The surface at issue, on a DUF2442 domain-containing protein from Bacteroidota, mixes greasy and charged groups at close quarters. The nonpolar side chains of W87, I90, P92 and W94 lie between the acids D86 and D88 and the bases K95 and R98. A partner must somehow cover the former without stranding the latter, whose charges are otherwise well served by water.

Target sequence: MGENTRAKDKGEKRKNHQKNVNLQVVTAKWIEGYKIQIGFNDVSQQLVDFGPYLATHSHPYIDPYKELDQFKTFHIDRGNLVWGEDWDMIFPTWKLHRGYL

Starting binder: MTVKFPIPEGEEPRLWVFIEGDKVEIFIKAGDKYLQISMEKSELKNFTIEGDNFPIRISLIGDNEVEVKAEPADSSRTIPVIQ

Here is the predicted structure of the unmutated complex.
């Protein structure tokens, strides 16, 4: 599965359905540690562990979210799972959908 | 390939580039606007995001790293690729 490029938000949900449409995160629930149960617009779900990624990556935008209380501040913005209002940390939805980063 | 992304006055763009295998996913955000672009690595040869009167050129360095040039005057920087 892949994502198609979209130029504007308007056309997001009216893509041609001959192939995969834009994959979107529609639900996200913190479970424990750095694990989030993520639901997608294709009705699938994944339990994704962000711990290994956070343990092996370092960047001023990412590092605050290694604190658990900060990690838990994720939200869904237009079909993407994001941290921070300026998307300090974001992951492609296809990686979330496959269940690992 | 060139896509348009006018940057609102006073906003600084943020750019994320994810490369795994032949897949490339680019996010650019400035203020409340964003654009997500999916492509294959081979399409990065001449990829440009056209901002306000200046191009943002993204080109592949090695296998999984990109160079981003955001101004007409020869400034450049390397953005780590998240895999």
């Amino acid at each position: 599965m892949g994502e198609n490029t979209r130029a504007k938000d308007k056309g997001e949900k009216r893509k041609n359905h001959q192939k995969n449409v834009n994959l979107q995160v529609v639900t996200a629930k913190w479970i424990e540690g750095y694990k989030i149960q993520i639901g997608f617009n294709d009705v699938s779900q994944q339990l994704v562990d962000f711990g290994p990624y956070l343990a092996t990556h370092s960047h001023p935008y990412i590092d605050p979210y290694k604190e658990l209380d900060q990690f838990k501040t994720f939200h869904i913005d237009r079909g993407n799972l994001v941290w921070g209002e300026d998307w300090d940390m974001i992951f492609p939805t296809w990686k979330l959908h496959r269940g690992y980063l | 390939m060139t896509v348009k992304f006018p940057i609102p006055e006073g906003e600084e763009p943020r750019l994320w580039v994810f490369i795994e295998g032949d897949k490339v996913e680019i996010f650019i955000k400035a203020g409340d606007k964003y654009l997500q672009i999916s492509m294959e690595k081979s399409e990065l040869k001449n990829f440009t995001i056209e901002g306000d009167n200046f191009p943002i050129r993204i080109s592949l360095i090695g296998d999984n790293e990109v160079e981003v040039k955001a101004e007409p005057a020869d400034s450049s920087r390397t953005i780590p690729v998240i895999q």

The binder, an 83-residue miniprotein, meets this surface mainly with its β-strands. Every structure and outcome here is computed, and none has been tested by experiment. Swaps always refer to the binder, and each mutant is made from and compared with the running best, initially the starting design.

## Mutant 1: L35Y/I37W/I82K

The L35Y/I37W/I82K mutant shows greatly reduced predicted binding. Beforehand, L35 in strand 4 touches target A7, I37 has no stable partner, and I82 in strand 8 rests against target Y53. Afterwards, no reliable complex emerges. Crowding strand 4 with aromatics or putting a charge at a nonpolar contact could each be responsible.

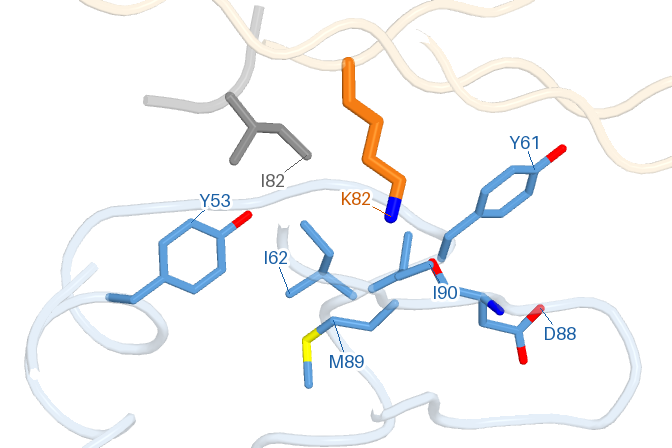
I82K laid onto the earlier pose near target Y53, Y61 and I62, with the old side chain gray, the new one orange and target residues blue. The close-ups each come from a single predicted structure, whose polar contacts are dashed; the text goes by what most predictions agree on, which may be fewer bonds.

## Mutant 2: E20D/D32Q/I37L

With E20D/D32Q/I37L, the binder may well bind less avidly, according to the prediction. E20 in strand 2 forms salt bridges with target K95 and R98. Aspartate, a methylene shorter, keeps R98 but loses K95, a plausible cost. Loop residue Q32 preserves the backbone hydrogen bond to target R78, L37 only grazes target N16, and the binder moves.

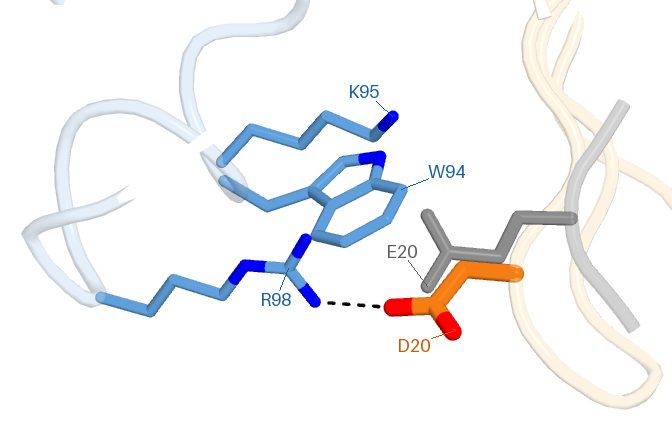
E20D beside target W94, K95 and R98.

## Mutant 3: E20V/E25Y/I37L

Should E20V/E25Y/I37L be adopted, the target is expected to be held far more weakly. The complex is too uncertain to read. Valine cannot replace the salt bridges of E20, and tyrosine puts a bulky ring where E25, in strand 3, hydrogen-bonds to target W94. Either might matter, and I37L cannot be excluded.

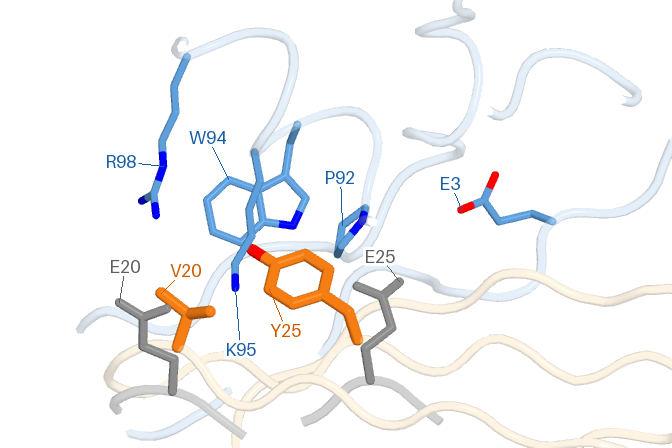
E20V and E25Y near target P92, W94, K95 and R98.

## Mutant 4: R14Y/K29R/Y34F

The R14Y/K29R/Y34F mutant shows sharply reduced binding in the model, with no dependable placement. R14Y removes strand 2's salt bridge to target D88, the most drastic chemical change. K29R enlarges a cation already near target R78, while Y34F strips the hydroxyl from a ring lying against target R78 and W87. Their effects cannot be separated.

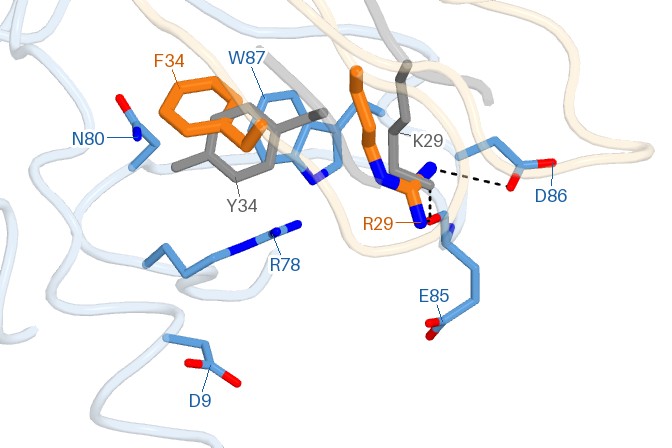
K29R and Y34F near target R78, E85 and W87.

## Mutant 5: R14K/S38G

With R14K/S38G, the binder is predicted to bind less avidly. Lysine retains the bridge to target D88 and the hydrogen bond to the D86 backbone, and even pairs with the D86 side chain as the pose adjusts. These contacts do not explain the loss. Position 38 has no steady partner, but glycine may loosen strand 4.

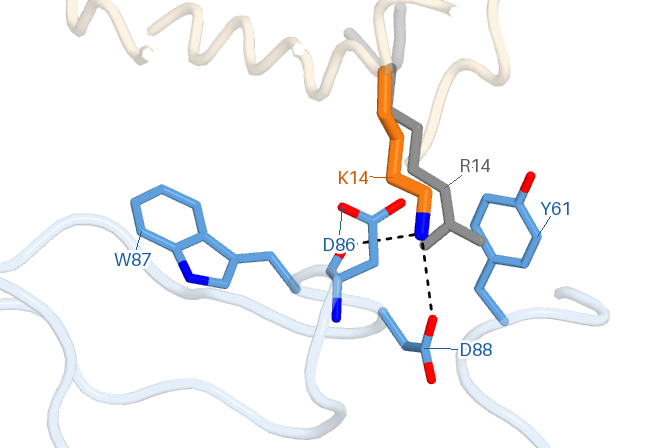
R14K beside target Y61, D86 and D88.

## Mutant 6: F18Y/E20D/Q83M

Should F18Y/E20D/Q83M be adopted, the modelled grip will be weaker. F18, in strand 2, covers target I90 and P92; tyrosine hydrogen-bonds to the I90 backbone and lies against F91 and P92. D20 again loses target K95. As the binder shifts, terminal residue 83 also trades its backbone bond to K95 for one to target Y53. Losing K95 may outweigh the new bond.

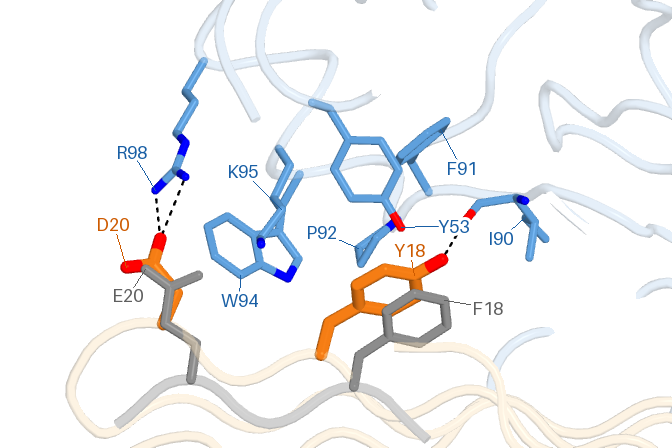
F18Y and E20D near target I90, P92, K95 and R98.

## Mutant 7: F18Q/E25K/F27Y

The F18Q/E25K/F27Y mutant shows much poorer computed binding and no credible docked structure. All three original residues touch target P92, and the phenylalanines also cover I90. Making both more polar while reversing the charge beside target W94 probably spoils the match to this nonpolar patch.

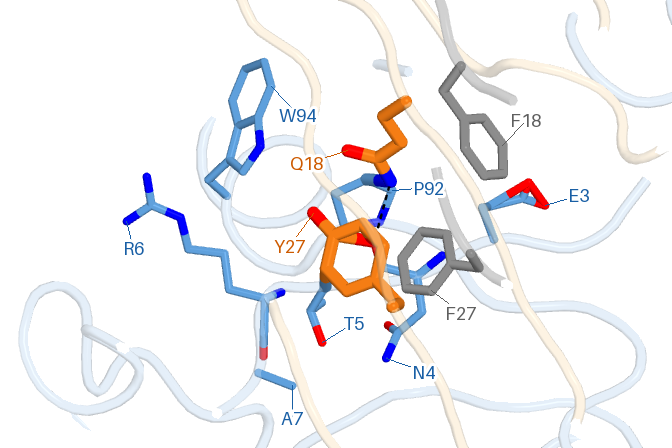
F27Y and F18Q near target P92 and W94.

## Mutant 8: E25R/L35N/Q83Y

With E25R/L35N/Q83Y, the prediction is for less avid binding. R25 still touches target P92 but gives up W94, whose ring NH needs an acceptor that arginine cannot supply. N35 loses target A7, and the backbone of residue 83 switches from target K95 to Y53. The displaced binder also loses the bond from D32 to target R78, so several losses may contribute.

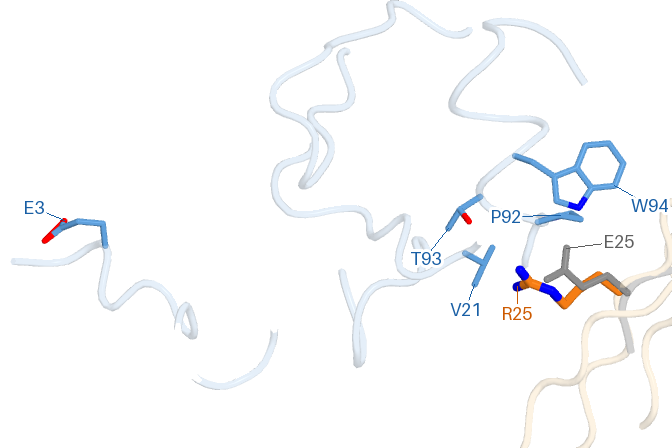
E25R beside target P92 and W94.

## Mutant 9: F18Y/K29R/Q36N

Should F18Y/K29R/Q36N be adopted, the target is expected to be held more weakly. Y18 adds its bond to the backbone of target I90. R29, in strand 3, repeats lysine's contacts with target E85 and W87 and remains near the like-charged R78. The shorter N36 loses faint contacts with target T5, R6 and N80. The pose shifts, but nothing clearly explains the decline.

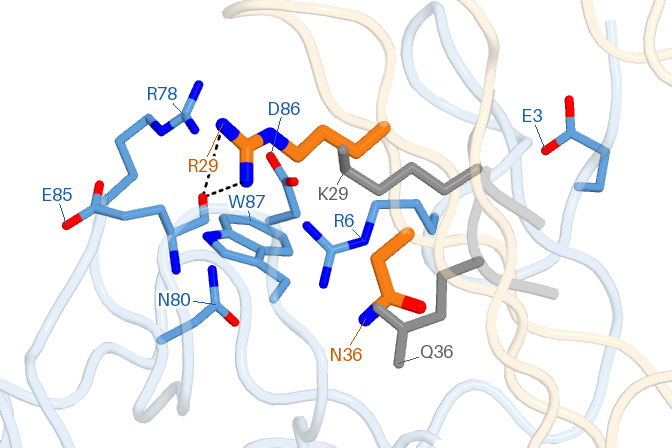
K29R and Q36N near target R6, R78, N80 and W87.

## Mutant 10: E25A/F27M/D32N

The E25A/F27M/D32N mutant shows reduced predicted binding. Alanine keeps target P92 but loses W94, hydrogen bond included. Methionine at 27, in strand 3, reaches target I90 but no longer P92, while N32 retains the backbone bond to target R78. Thinner coverage of the nonpolar patch, in a somewhat altered pose, is a reasonable explanation.

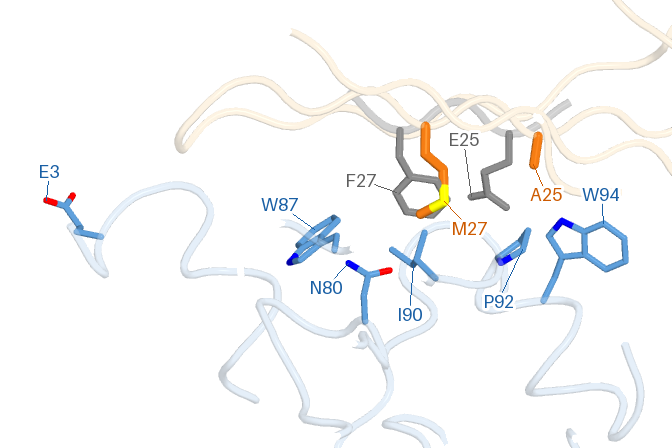
F27M and E25A near target I90, P92 and W94.

## Mutant 11: W16R/E20A/K29Q

With W16R/E20A/K29Q, the binder is computed to bind far less avidly, and its position becomes unreliable. Arginine brings a charge to where W16, in strand 2, lies against target W87 and I90. Alanine deletes the salt bridges of E20. Glutamine removes a charge near target R78, but any relief this offers is not apparent.

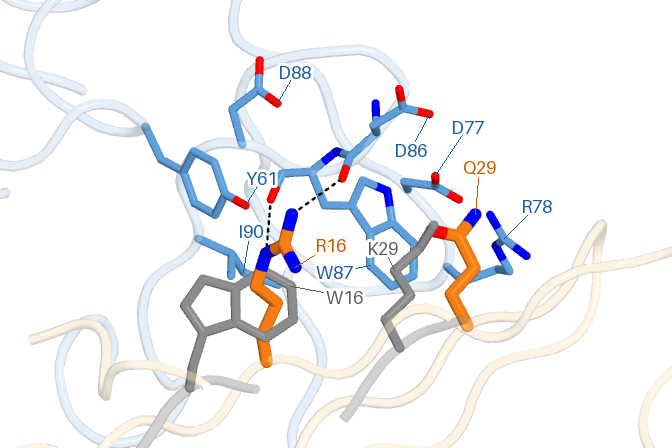
W16R and K29Q near target R78, W87 and I90.

## Mutant 12: W16H/E65I

Should W16H/E65I be adopted, the target is predicted to be held more tightly, and this becomes the running best. Histidine exchanges tryptophan's contact with target W87 for a hydrogen bond to its backbone, and touches M89 and I90. The binder resettles, bringing F18 and F27 onto target F91, although D32 loses its bond to target R78. A smaller, polar ring may allow a closer fit. Loop residue 65 has no lasting contact, but an indirect contribution remains possible.

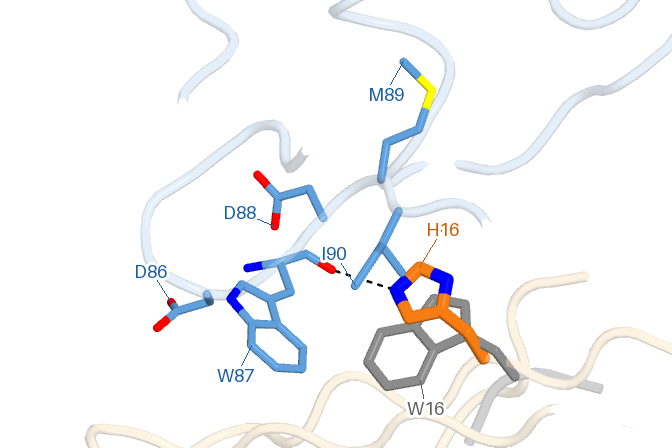
W16H beside target W87, M89 and I90.

## Mutant 13: F18Y/E20Y/G31A

The F18Y/E20Y/G31A mutant shows greatly reduced modelled binding, with no trustworthy complex. F18Y has given readable structures before, so suspicion falls on E20Y, which removes the counter-charge for target K95 and R98. G31A, away from any steady contact, could also strain its loop.

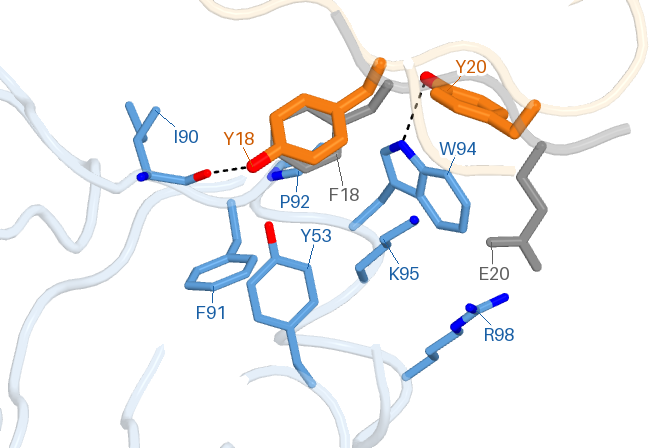
F18Y and E20Y near target I90, P92, K95 and R98.

## Mutant 14: K23R/D52N/E71D

With K23R/D52N/E71D, the binder is expected to bind more avidly, and all three swaps join the running best. Residue 23, in strand 3, lies against target W94 before and after. Arginine's flat guanidinium may suit the indole better than lysine's ammonium does. Loop residues 52 and 71 have no regular partners, however, and the unchanged contacts leave the cause open.

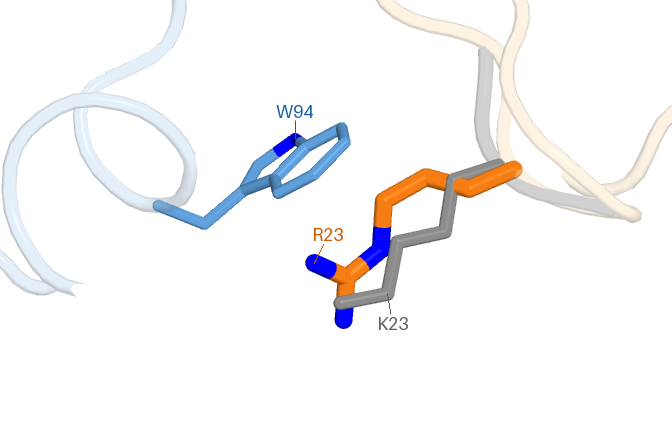
K23R beside target W94.

## Mutant 15: F18Y/K69P

Should F18Y/K69P be adopted, the target will be held about equally tightly in the model, so neither swap is carried forward. Y18 keeps target I90, F91 and P92, adds K95 and bonds to the I90 backbone. Position 69, in strand 7, makes no steady contact. The hydroxyl may merely repay the cost of leaving water, or proline in a strand may cancel a gain.

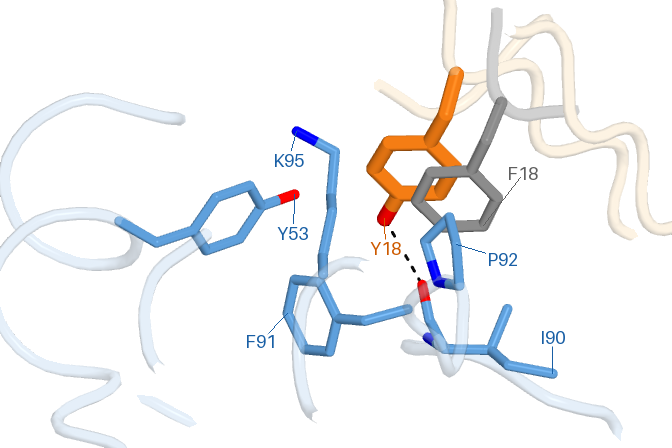
F18Y beside target I90, F91, P92 and K95.

## Mutant 16: E20Y/E40L

The E20Y/E40L mutant shows far weaker predicted binding and cannot be placed with confidence. E40, in strand 4, has no steady partner, whereas E20 touches target W94 and pairs with K95 and R98. Every neutral replacement for E20 has accompanied a steep decline, which suggests that its charge matters, though it is never changed alone.

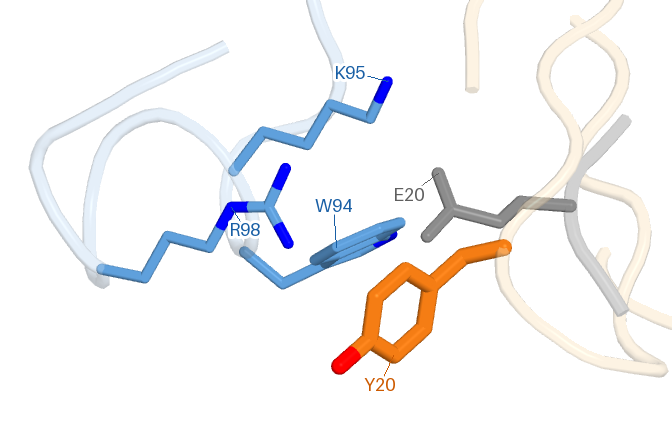
E20Y beside target W94, K95 and R98.

## Mutant 17: P13L/F18Y/P80S

With P13L/F18Y/P80S, the binder is predicted to bind more avidly, making this the running best. Y18 makes the same contacts as in mutant 15. In strand 8, P80 only brushes target H59, whereas serine touches and hydrogen-bonds to target Y61. As the binder shifts, V81 gains a backbone bond to H59, and R14 and D32 recover their bonds to target D86 and R78. L13 has no steady partner. Removing two prolines may free the strands to fit, but no swap earns sole credit.

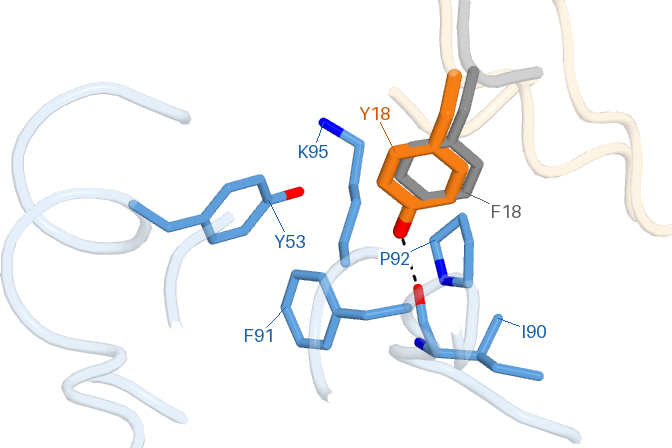
F18Y near target Y53, I90, F91, P92 and K95.

## Mutant 18: M39V/K69P

Should M39V/K69P be adopted, the target is expected to be held far more weakly, and the running best stands. Neither position has a steady contact before or after. The pose moves and K29 gains contact with target D86, which does not explain the loss. Since K69P appeared in a mutant with little net change, M39V in strand 4 is the likelier suspect, perhaps through the binder's own fold.

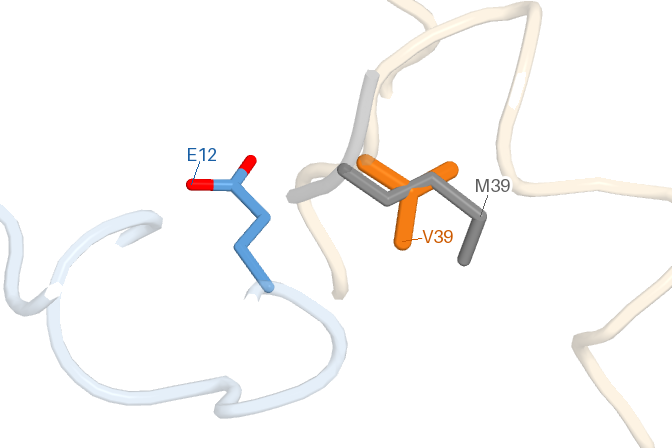
M39V with target E12.

## What the site asks of a binder

The best design overall is mutant 17, which carries P13L/W16H/F18Y/K23R/D52N/E65I/E71D/P80S. Its interface is modelled with confidence, and its predicted binding is far better than that of the starting design.

Final binder: MTVKFPIPEGEELRLHVYIEGDRVEIFIKAGDKYLQISMEKSELKNFTIEGNNFPIRISLIGDNIVEVKADPADSSRTISVIQ

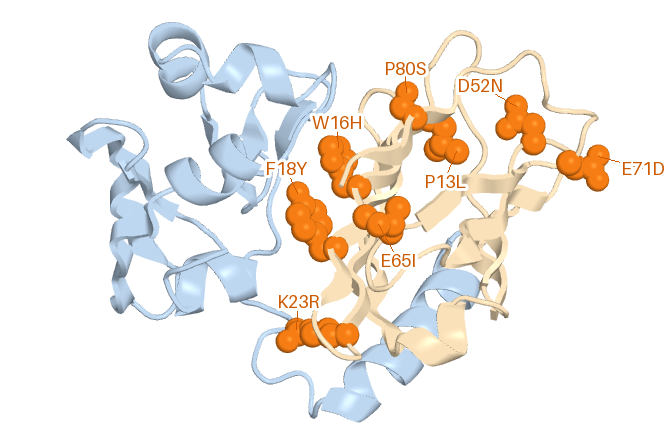
The final complex, with the target pale blue, the binder pale orange and side chains that differ from the start as orange spheres.

The predictions favor a nonpolar centre with precisely placed polar groups around it. Aromatic rings at binder positions 18 and 27 cover target I90, F91 and P92, and Y34 lies against target R78 and W87. Histidine at 16 and tyrosine at 18 combine ring contacts with hydrogen bonds to the target backbone, although Y18 accompanies a gain only alongside P13L/P80S.

Toward the edges, they favor arginine at 14 for target D88, a full-length glutamate at 20 for target K95 and R98, and glutamate at 25 with arginine at 23 around target W94. A small hydroxyl at 80 and a nonpolar side chain at 82 suit target Y61.

They disfavor shortening or neutralizing E20, replacing E25, and stripping aromatic cover from the centre. Changes to strand 4 also warrant caution, even at positions that do not touch the target. Because every mutant combines swaps, these preferences remain inferences from the pattern as a whole.